# Mutating a nanobody against a Deinococcus DUF2087 protein

The surface this nanobody covers is a patch of helices and loops on a DUF2087 domain-containing protein from Deinococcus, where glutamates lie among nonpolar side chains.

Target sequence: MSLTSLVQGSADVPFVEDPYEQRVLRAFLRGGKLLQIPAQRKKRDVVLRFLAGLFEPERRYPEAEVNALLGEYHPDFFTLRRELVGAGLLEREQGEYWRPEPTETPSRL

Starting nanobody: QVQLVESGGGLVQAGGTLKLSCAASGSTSSLNAMAWYRQAPGKQRELVASIYRRGSTYYADSVKGRFTISKDNAENTLYLRMNSLKPEDTAVYYCKAFLVLLGEGFSYWGQGTQVTVSS

Folding the sequences together gives this model.
């Protein structure tokens, strides 16, 4: 598989097992771009989880890199960032973003 | 499974130019991002530049305006063109790929190629 296929949309609409989630992604992603941020929370959560999955776990992203990644899907990356943070799918501090850990061990330094 | 092989490193004088290559092979259909990282002796590995699925790029401030990330889709090759090189750019440069498959993310690294910039 070539890098051309990677760039030109081999992940335009990702396969997911849940039929409802698959239908939502097909409805809101066209040509690898997000048509709009869904107004209904259930549908919006599906889209936001998909977007969050594009970020590497255990890595911090500077804001400009987050903008570049999200901007590939929708020009209003500002709103996408805010929605991802608001849904708890990304965390942020001082211009850096990361995916929260799914389980936090009580011991701290 | 994705395999990455870097090349093009070497010794260059300050102010010089160098072009790194990263040949990708294997299951590349789900690659979400490719990037160049570097690690200088005694320092942590740091991001230099990223390129995403649709061609959007990001550059670290220390290289912005001097380095250009690009890819050749026909050859499955990622490039880093480095202009106006400084001794501070001396490091091992690593190619990285991030693959998203069925909602799960996977990272792959190359072996690294040494870049040495003399004053």
């Amino acid at each position: 598989m070539s890098l051309t296929s990677l760039v030109q949309g081999s992940a335009d609409v990702p396969f997911v097992e849940d039929p409802y989630e698959q239908r939502v992604l097909r409805a809101f992603l066209r040509g690898g771009k997000l048509l709009q941020i869904p107004a209904q929370r259930k549908k919006r959560d599906v889209v936001l989880r998909f977007l969050a999955g594009l970020f590497e776990p255990e890595r911090r992203y500077p804001e400009a890199e987050v903008n570049a990644l999200l901007g590939e899907y929708h020009p209003d990356f500002f709103t996408l960032r805010r929605e991802l943070v608001g849904a708890g799918l990304l965390e942020r501090e001082q211009g850096e973003y990361w995916r929260p850990e799914p389980t936090e061990t009580p011991s701290r330094l | 499974q994705v395999q990455l092989v870097e090349s093009g490193g070497g010794l260059v004088q300050a102010g010089g130019t160098l072009k790194l290559s990263c040949a990708a092979s294997g299951s590349t259909s789900s690659l979400n991002a490719m990037a160049w990282y570097r690690q200088a002796p005694g320092k942590q590995r740091e991001l230099v530049a990223s390129i995403y699925r649709r061609g959007s790029t990001y550059y670290a401030d220390s290289v912005k305006g001097r380095f250009t990330i690009s890819k050749d889709n026909a050859e499955n090759t990622l490039y880093l063109r480095m202009n106006s090189l400084k001794p501070e750019d001396t490091a091992v440069y690593y190619c990285k790929a991030f693959l998203v498959l069925l909602g799960e993310g996977f990272s792959y690294w190359g072996q690294g190629t040494q870049v040495t910039v003399s004053s």

All structures and binding outcomes here come from computer prediction, not measurement. Numbering is sequential along each chain, with no antibody scheme. Each step mutates the nanobody in the working design, the best version so far.

## Step 1: Phe98Asn

Problem: How does Phe98Asn bind compared with the starting design?

Solution: It is predicted to bind far more weakly. In CDR3, Phe98 rests against the target's Leu54, Phe55, Glu56 and Pro57. Asparagine gains a hydrogen bond to Glu56 but leaves the other three, and the pose shifts. One polar bond seems a poor substitute for the ring's broad contact.

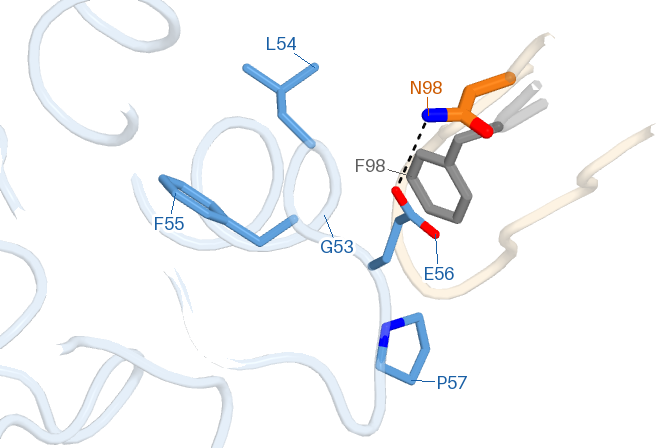
Phe98Asn near Leu54, Phe55, Glu56 and Pro57, with the old side chain gray, the new one orange and target residues blue. Each close-up shows one of several predicted models, with close polar atoms joined by dashes; the text follows the consensus of the predictions, so the two can differ.

## Step 2: Arg54Ser

Problem: If built, would Arg54Ser beat the working design?

Solution: Probably not; it is predicted to fall far short. In CDR2, Arg54 lies against the target's Lys33 and Glu72 and hydrogen-bonds to the Gly31 backbone. Serine yields no reliable pose, perhaps because it is too short to cover this patch.

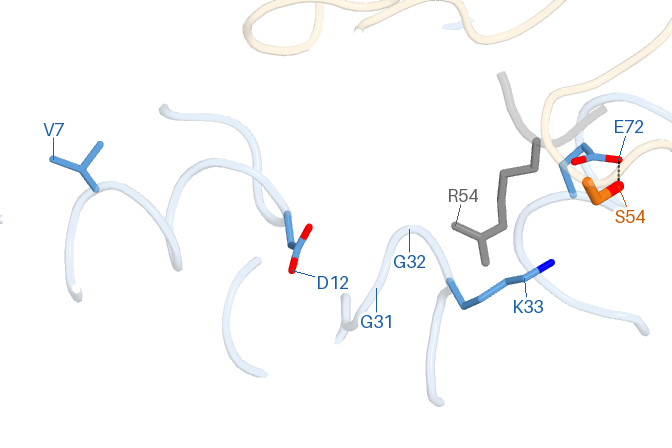
Arg54Ser near the target's Gly31, Lys33 and Glu72.

## Step 3: Tyr52Trp

Problem: Would you expect Tyr52Trp to loosen the nanobody's hold?

Solution: Yes, the modelled hold loosens greatly. Tyr52 in CDR2 sits against the target's Glu65 and Leu69, hydrogen-bonding to Glu65. The tryptophan variant cannot be placed with confidence, and its double ring may be too bulky for this helix face.

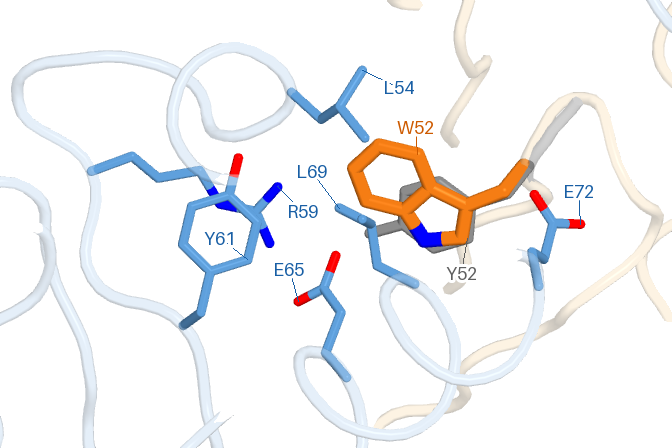
Tyr52Trp laid onto the earlier design's pose, near Glu65 and Leu69.

## Step 4: Ser29His

Problem: Is it true that Ser29His would impair recognition?

Solution: No, predicted recognition stays about steady. Ser29 in CDR1 makes no lasting contact, and histidine only grazes the target's Thr4, Val7 and Gln8, apparently too lightly to matter. Serine stays.

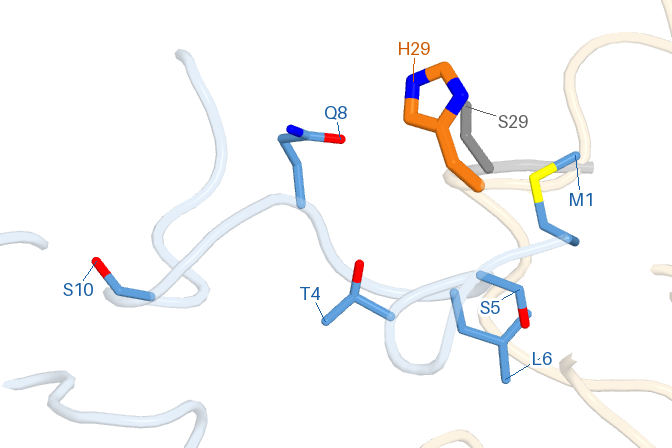
Ser29His near the target's Thr4 and Gln8.

## Step 5: Arg54Phe

Problem: Is Arg54Phe expected to keep, gain or lose binding?

Solution: It is expected to gain binding. Phenylalanine gives up the hydrogen bond to the target's Gly31, but keeps the backbone bond to Glu72 and extends its packing from Lys33 and Glu72 to Gly32 and Tyr73. The pose shifts, and the nanobody's Arg53 forms a salt bridge with Asp12. Wider packing and the removal of a positive charge beside Lys33 may both help. Arg54Phe joins the working design.

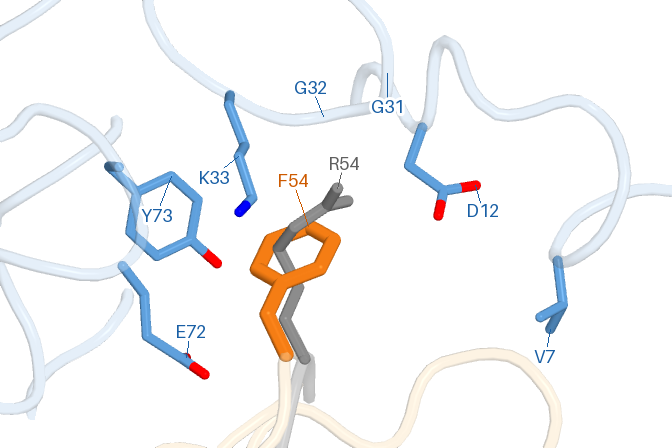
Arg54Phe near the target's Gly32, Lys33, Glu72 and Tyr73.

## Step 6: Lys96Leu

Problem: Would ordering Lys96Leu give me a better binder?

Solution: No, the prediction is for a much worse one. Lys96 in CDR3 forms a salt bridge with the target's Glu56. Uncharged leucine cannot, and no dependable pose emerges, suggesting that this charge pair anchors the loop.

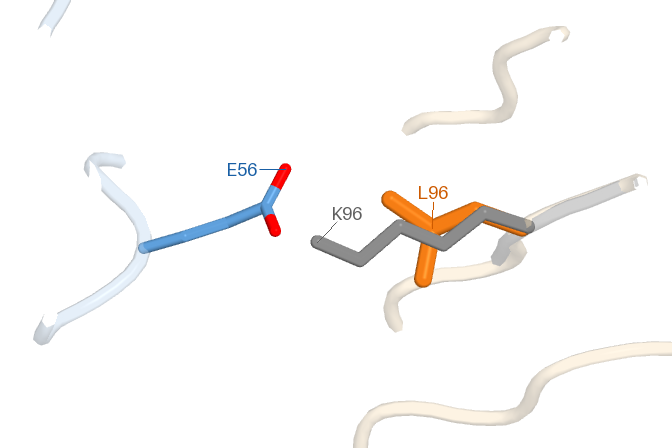
Lys96Leu laid onto the earlier design's pose, near Glu56.

## Step 7: Phe54Leu

Problem: How does Phe54Leu bind compared with the working design?

Solution: It is predicted to bind more weakly. Leucine retains the backbone bond and packing with the target's Glu72, but loses Gly32, Lys33 and Tyr73 as the pose shifts. Being nonpolar appears insufficient without the ring's reach and flat face.

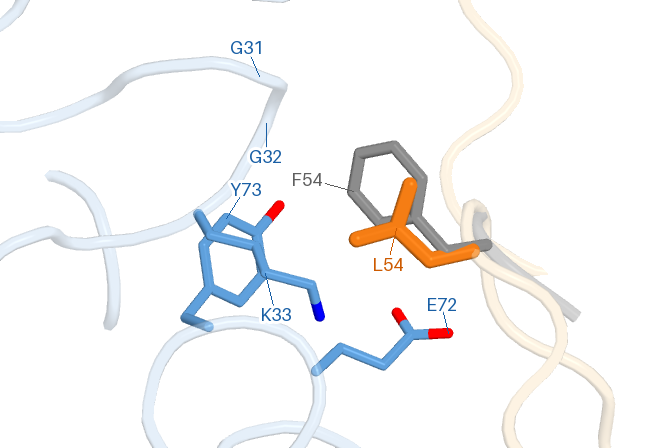
Phe54Leu near the target's Gly32, Lys33, Glu72 and Tyr73.

## Step 8: Tyr58Leu

Problem: If built, would Tyr58Leu outdo the working design?

Solution: Probably not; its computed binding falls short. Tyr58 in CDR2 covers the target's Pro62, Ala64 and Glu65, whereas leucine misses Pro62. Elsewhere, new hydrogen bonds appear, but the nanobody's Ser50 loses its bond to Glu65 and Phe98 leaves Pro57. The ring may help seat the wider interface.

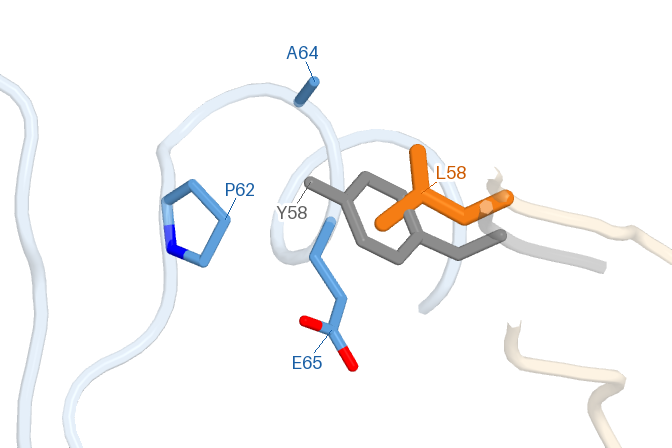
Tyr58Leu near the target's Pro62, Ala64 and Glu65.

## Step 9: Ser56Ala

Problem: Would you expect Ser56Ala to loosen the hold?

Solution: No, the predicted hold is about the same. At this CDR2 position, alanine loses serine's side-chain hydrogen bond to the target's Glu72, keeps the backbone bond and adds contact with Ala68. The hydroxyl looks dispensable, though serine is retained.

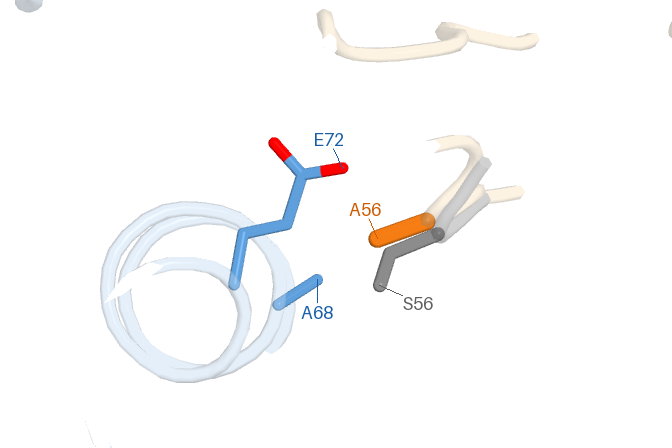
Ser56Ala near the target's Ala68 and Glu72.

## Step 10: Arg53Lys

Problem: Is it true that Arg53Lys would impair recognition?

Solution: No, modelled recognition changes little. Lysine at this CDR2 position drops arginine's salt bridge with the target's Asp12 but preserves the backbone bond to Glu72. The bridge therefore seems to add little. Arginine stays.

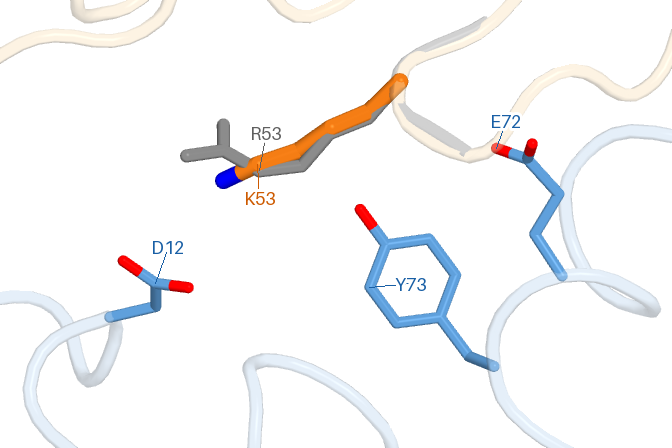
Arg53Lys near the target's Asp12 and Glu72.

## Step 11: Ser107Gln

Problem: Should Ser107Gln keep, gain or lose binding?

Solution: It is expected to keep about the same binding. Ser107 in CDR3 just brushes the target's Glu56, while the longer glutamine hydrogen-bonds to it. That bond may merely replace one with water, and the mutation is not carried forward.

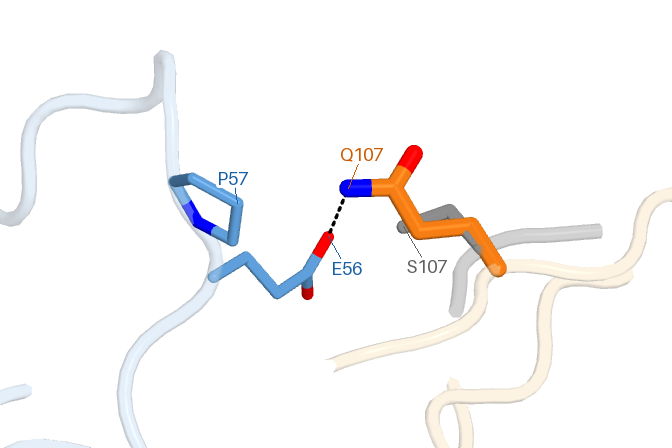
Ser107Gln near the target's Glu56 and Pro57.

## Step 12: Ser56Phe

Problem: Would ordering Ser56Phe get me a better binder?

Solution: No, it is predicted to be far worse. Phenylalanine touches the target's Ala68 and Glu72 and lacks the hydroxyl bond, as alanine does. However, the nanobody's Arg53 now loses its backbone bond to Glu72, and Tyr58 leaves Ala64. Bulk probably pries CDR2 away from the helix.

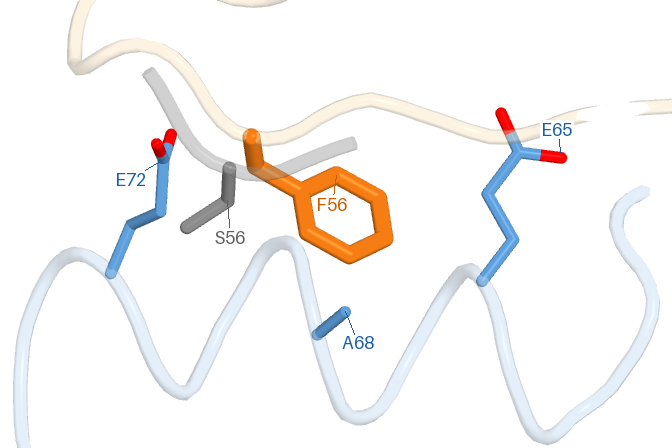
Ser56Phe near the target's Ala68 and Glu72.

## Step 13: Phe98Leu

Problem: How does Phe98Leu compare with the working design?

Solution: Its predicted binding is weaker. Of the ring's four target partners, leucine keeps only Glu56. The pose shifts, and despite new contacts elsewhere in CDR3, the nanobody's Ser50 loses its bond to Glu65. Like asparagine, leucine seems unable to span this site.

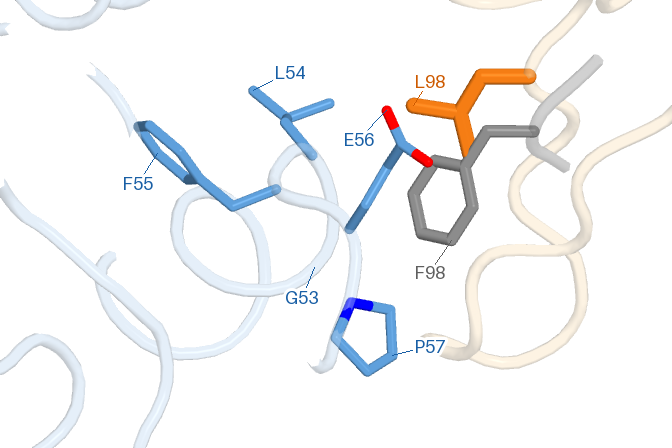
Phe98Leu near the target's Leu54, Phe55, Glu56 and Pro57.

## Step 14: Phe54Lys

Problem: If built, would Phe54Lys beat the working design?

Solution: Probably not; it falls short in the prediction. Lysine touches the target's Gly32 and Glu72 and hydrogen-bonds to the Gly32 backbone, but loses the ring's packing on Lys33 and Tyr73. It also returns a positive charge to the vicinity of Lys33, which likely adds repulsion.

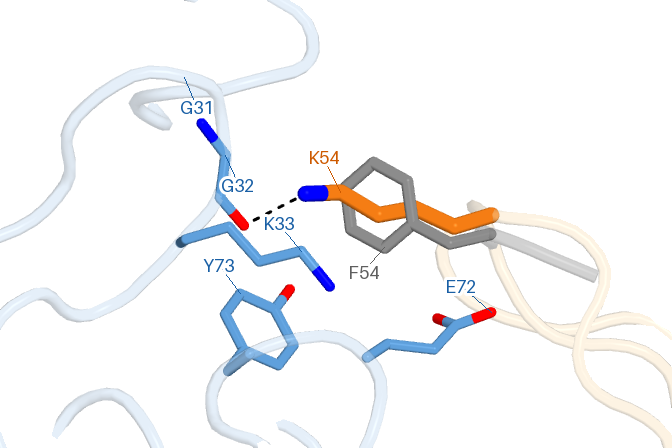
Phe54Lys near the target's Gly32, Lys33, Glu72 and Tyr73.

## Step 15: Ser107Met

Problem: Would you expect Ser107Met to loosen the hold?

Solution: No, the computed hold is essentially unchanged. Methionine lies against the target's Glu56, which serine only skims. With neither polar nor nonpolar contact helping, this position looks peripheral, and serine remains.

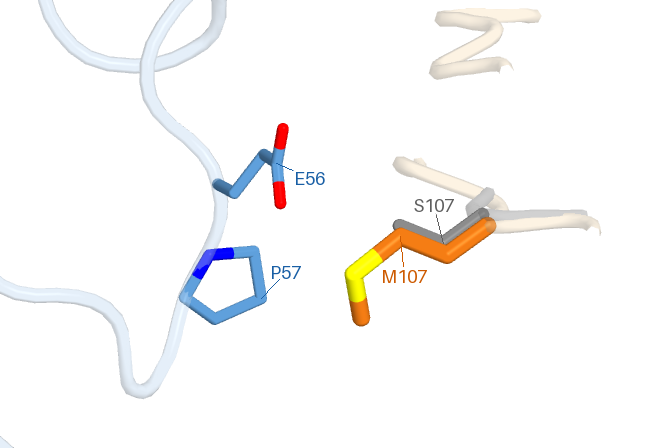
Ser107Met near the target's Glu56 and Pro57.

## Step 16: Tyr52Phe

Problem: Is it true that Tyr52Phe would impair recognition?

Solution: No, predicted recognition improves. Removing the hydroxyl costs the hydrogen bond to the target's Glu65, but the ring now touches Ala68 as well as Glu65 and Leu69. The nanobody's Arg53 also loses its salt bridge with Asp12. Given the tryptophan result, a compact, nonpolar ring seems to fit this helix best. Tyr52Phe joins the working design.

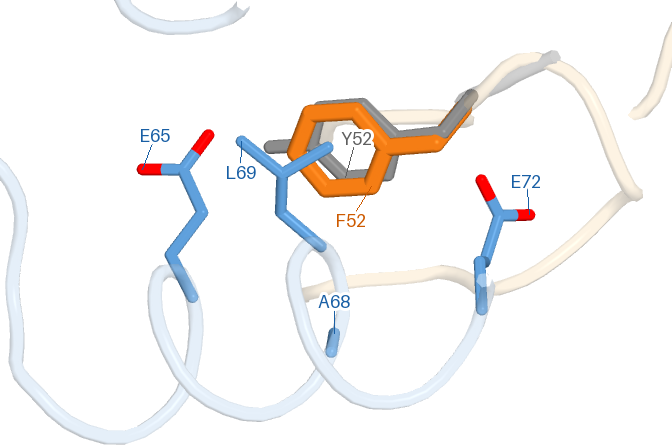
Tyr52Phe near the target's Glu65, Ala68 and Leu69.

## Step 17: Leu102Glu

Problem: Is Leu102Glu likely to keep, gain or lose binding?

Solution: It is predicted to lose binding heavily. Leu102 in CDR3 nestles against the target's Val7 and Phe15. Glutamate gives no trustworthy pose, plausibly because burying a charge against these nonpolar residues is costly. Leucine stays.

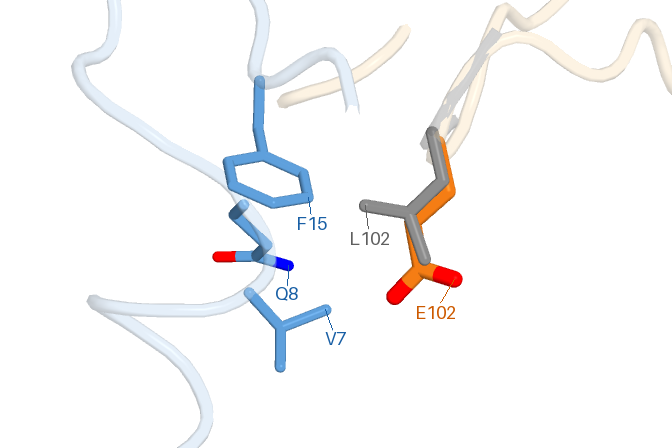
Leu102Glu laid onto the earlier design's pose, near Val7 and Phe15.

## The design with Tyr52Phe + Arg54Phe

The best design overall carries Tyr52Phe + Arg54Phe. It is predicted to bind far better than the starting nanobody, with a confidently modelled interface.

Final sequence: QVQLVESGGGLVQAGGTLKLSCAASGSTSSLNAMAWYRQAPGKQRELVASIFRFGSTYYADSVKGRFTISKDNAENTLYLRMNSLKPEDTAVYYCKAFLVLLGEGFSYWGQGTQVTVSS

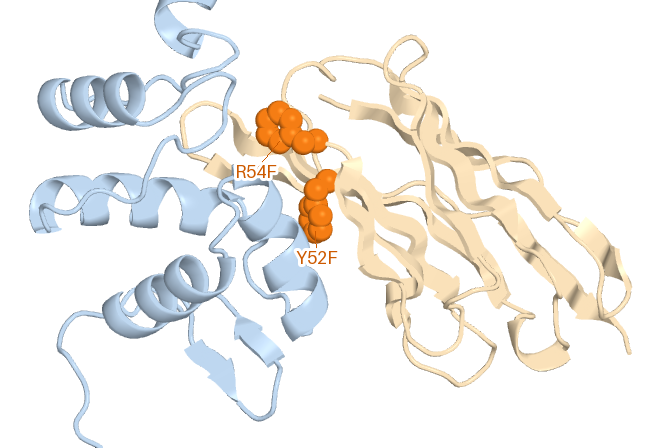
The final complex, with the target pale blue, the nanobody pale orange and the side chains that differ from the start as orange spheres.

## What this target wants from a binder

The predictions favor aromatic rings at four nanobody positions. Phe52 lies on the target's Glu65, Ala68 and Leu69, and Phe54 covers Gly32, Lys33, Glu72 and Tyr73. Tyr58 reaches Pro62, Ala64 and Glu65, while Phe98 spans Leu54 through Pro57.

They also favor a positive charge at nanobody position 96 for the target's Glu56, a nonpolar side chain at 102 for Val7 and Phe15, and a small one at 56. The backbone of nanobody residues 53 to 56 hydrogen-bonds to Glu72, and Ser50 bonds to Glu65. Positions 29, 53 and 107 tolerate the substitutions tried.

The modelled results argue against tryptophan at nanobody position 52, a small or positive residue at 54, bulk at 56, an acid at 102, and leucine in place of Phe54, Tyr58, Lys96 or Phe98. On this surface, a well-fitted ring tends to count for more than an extra hydrogen bond.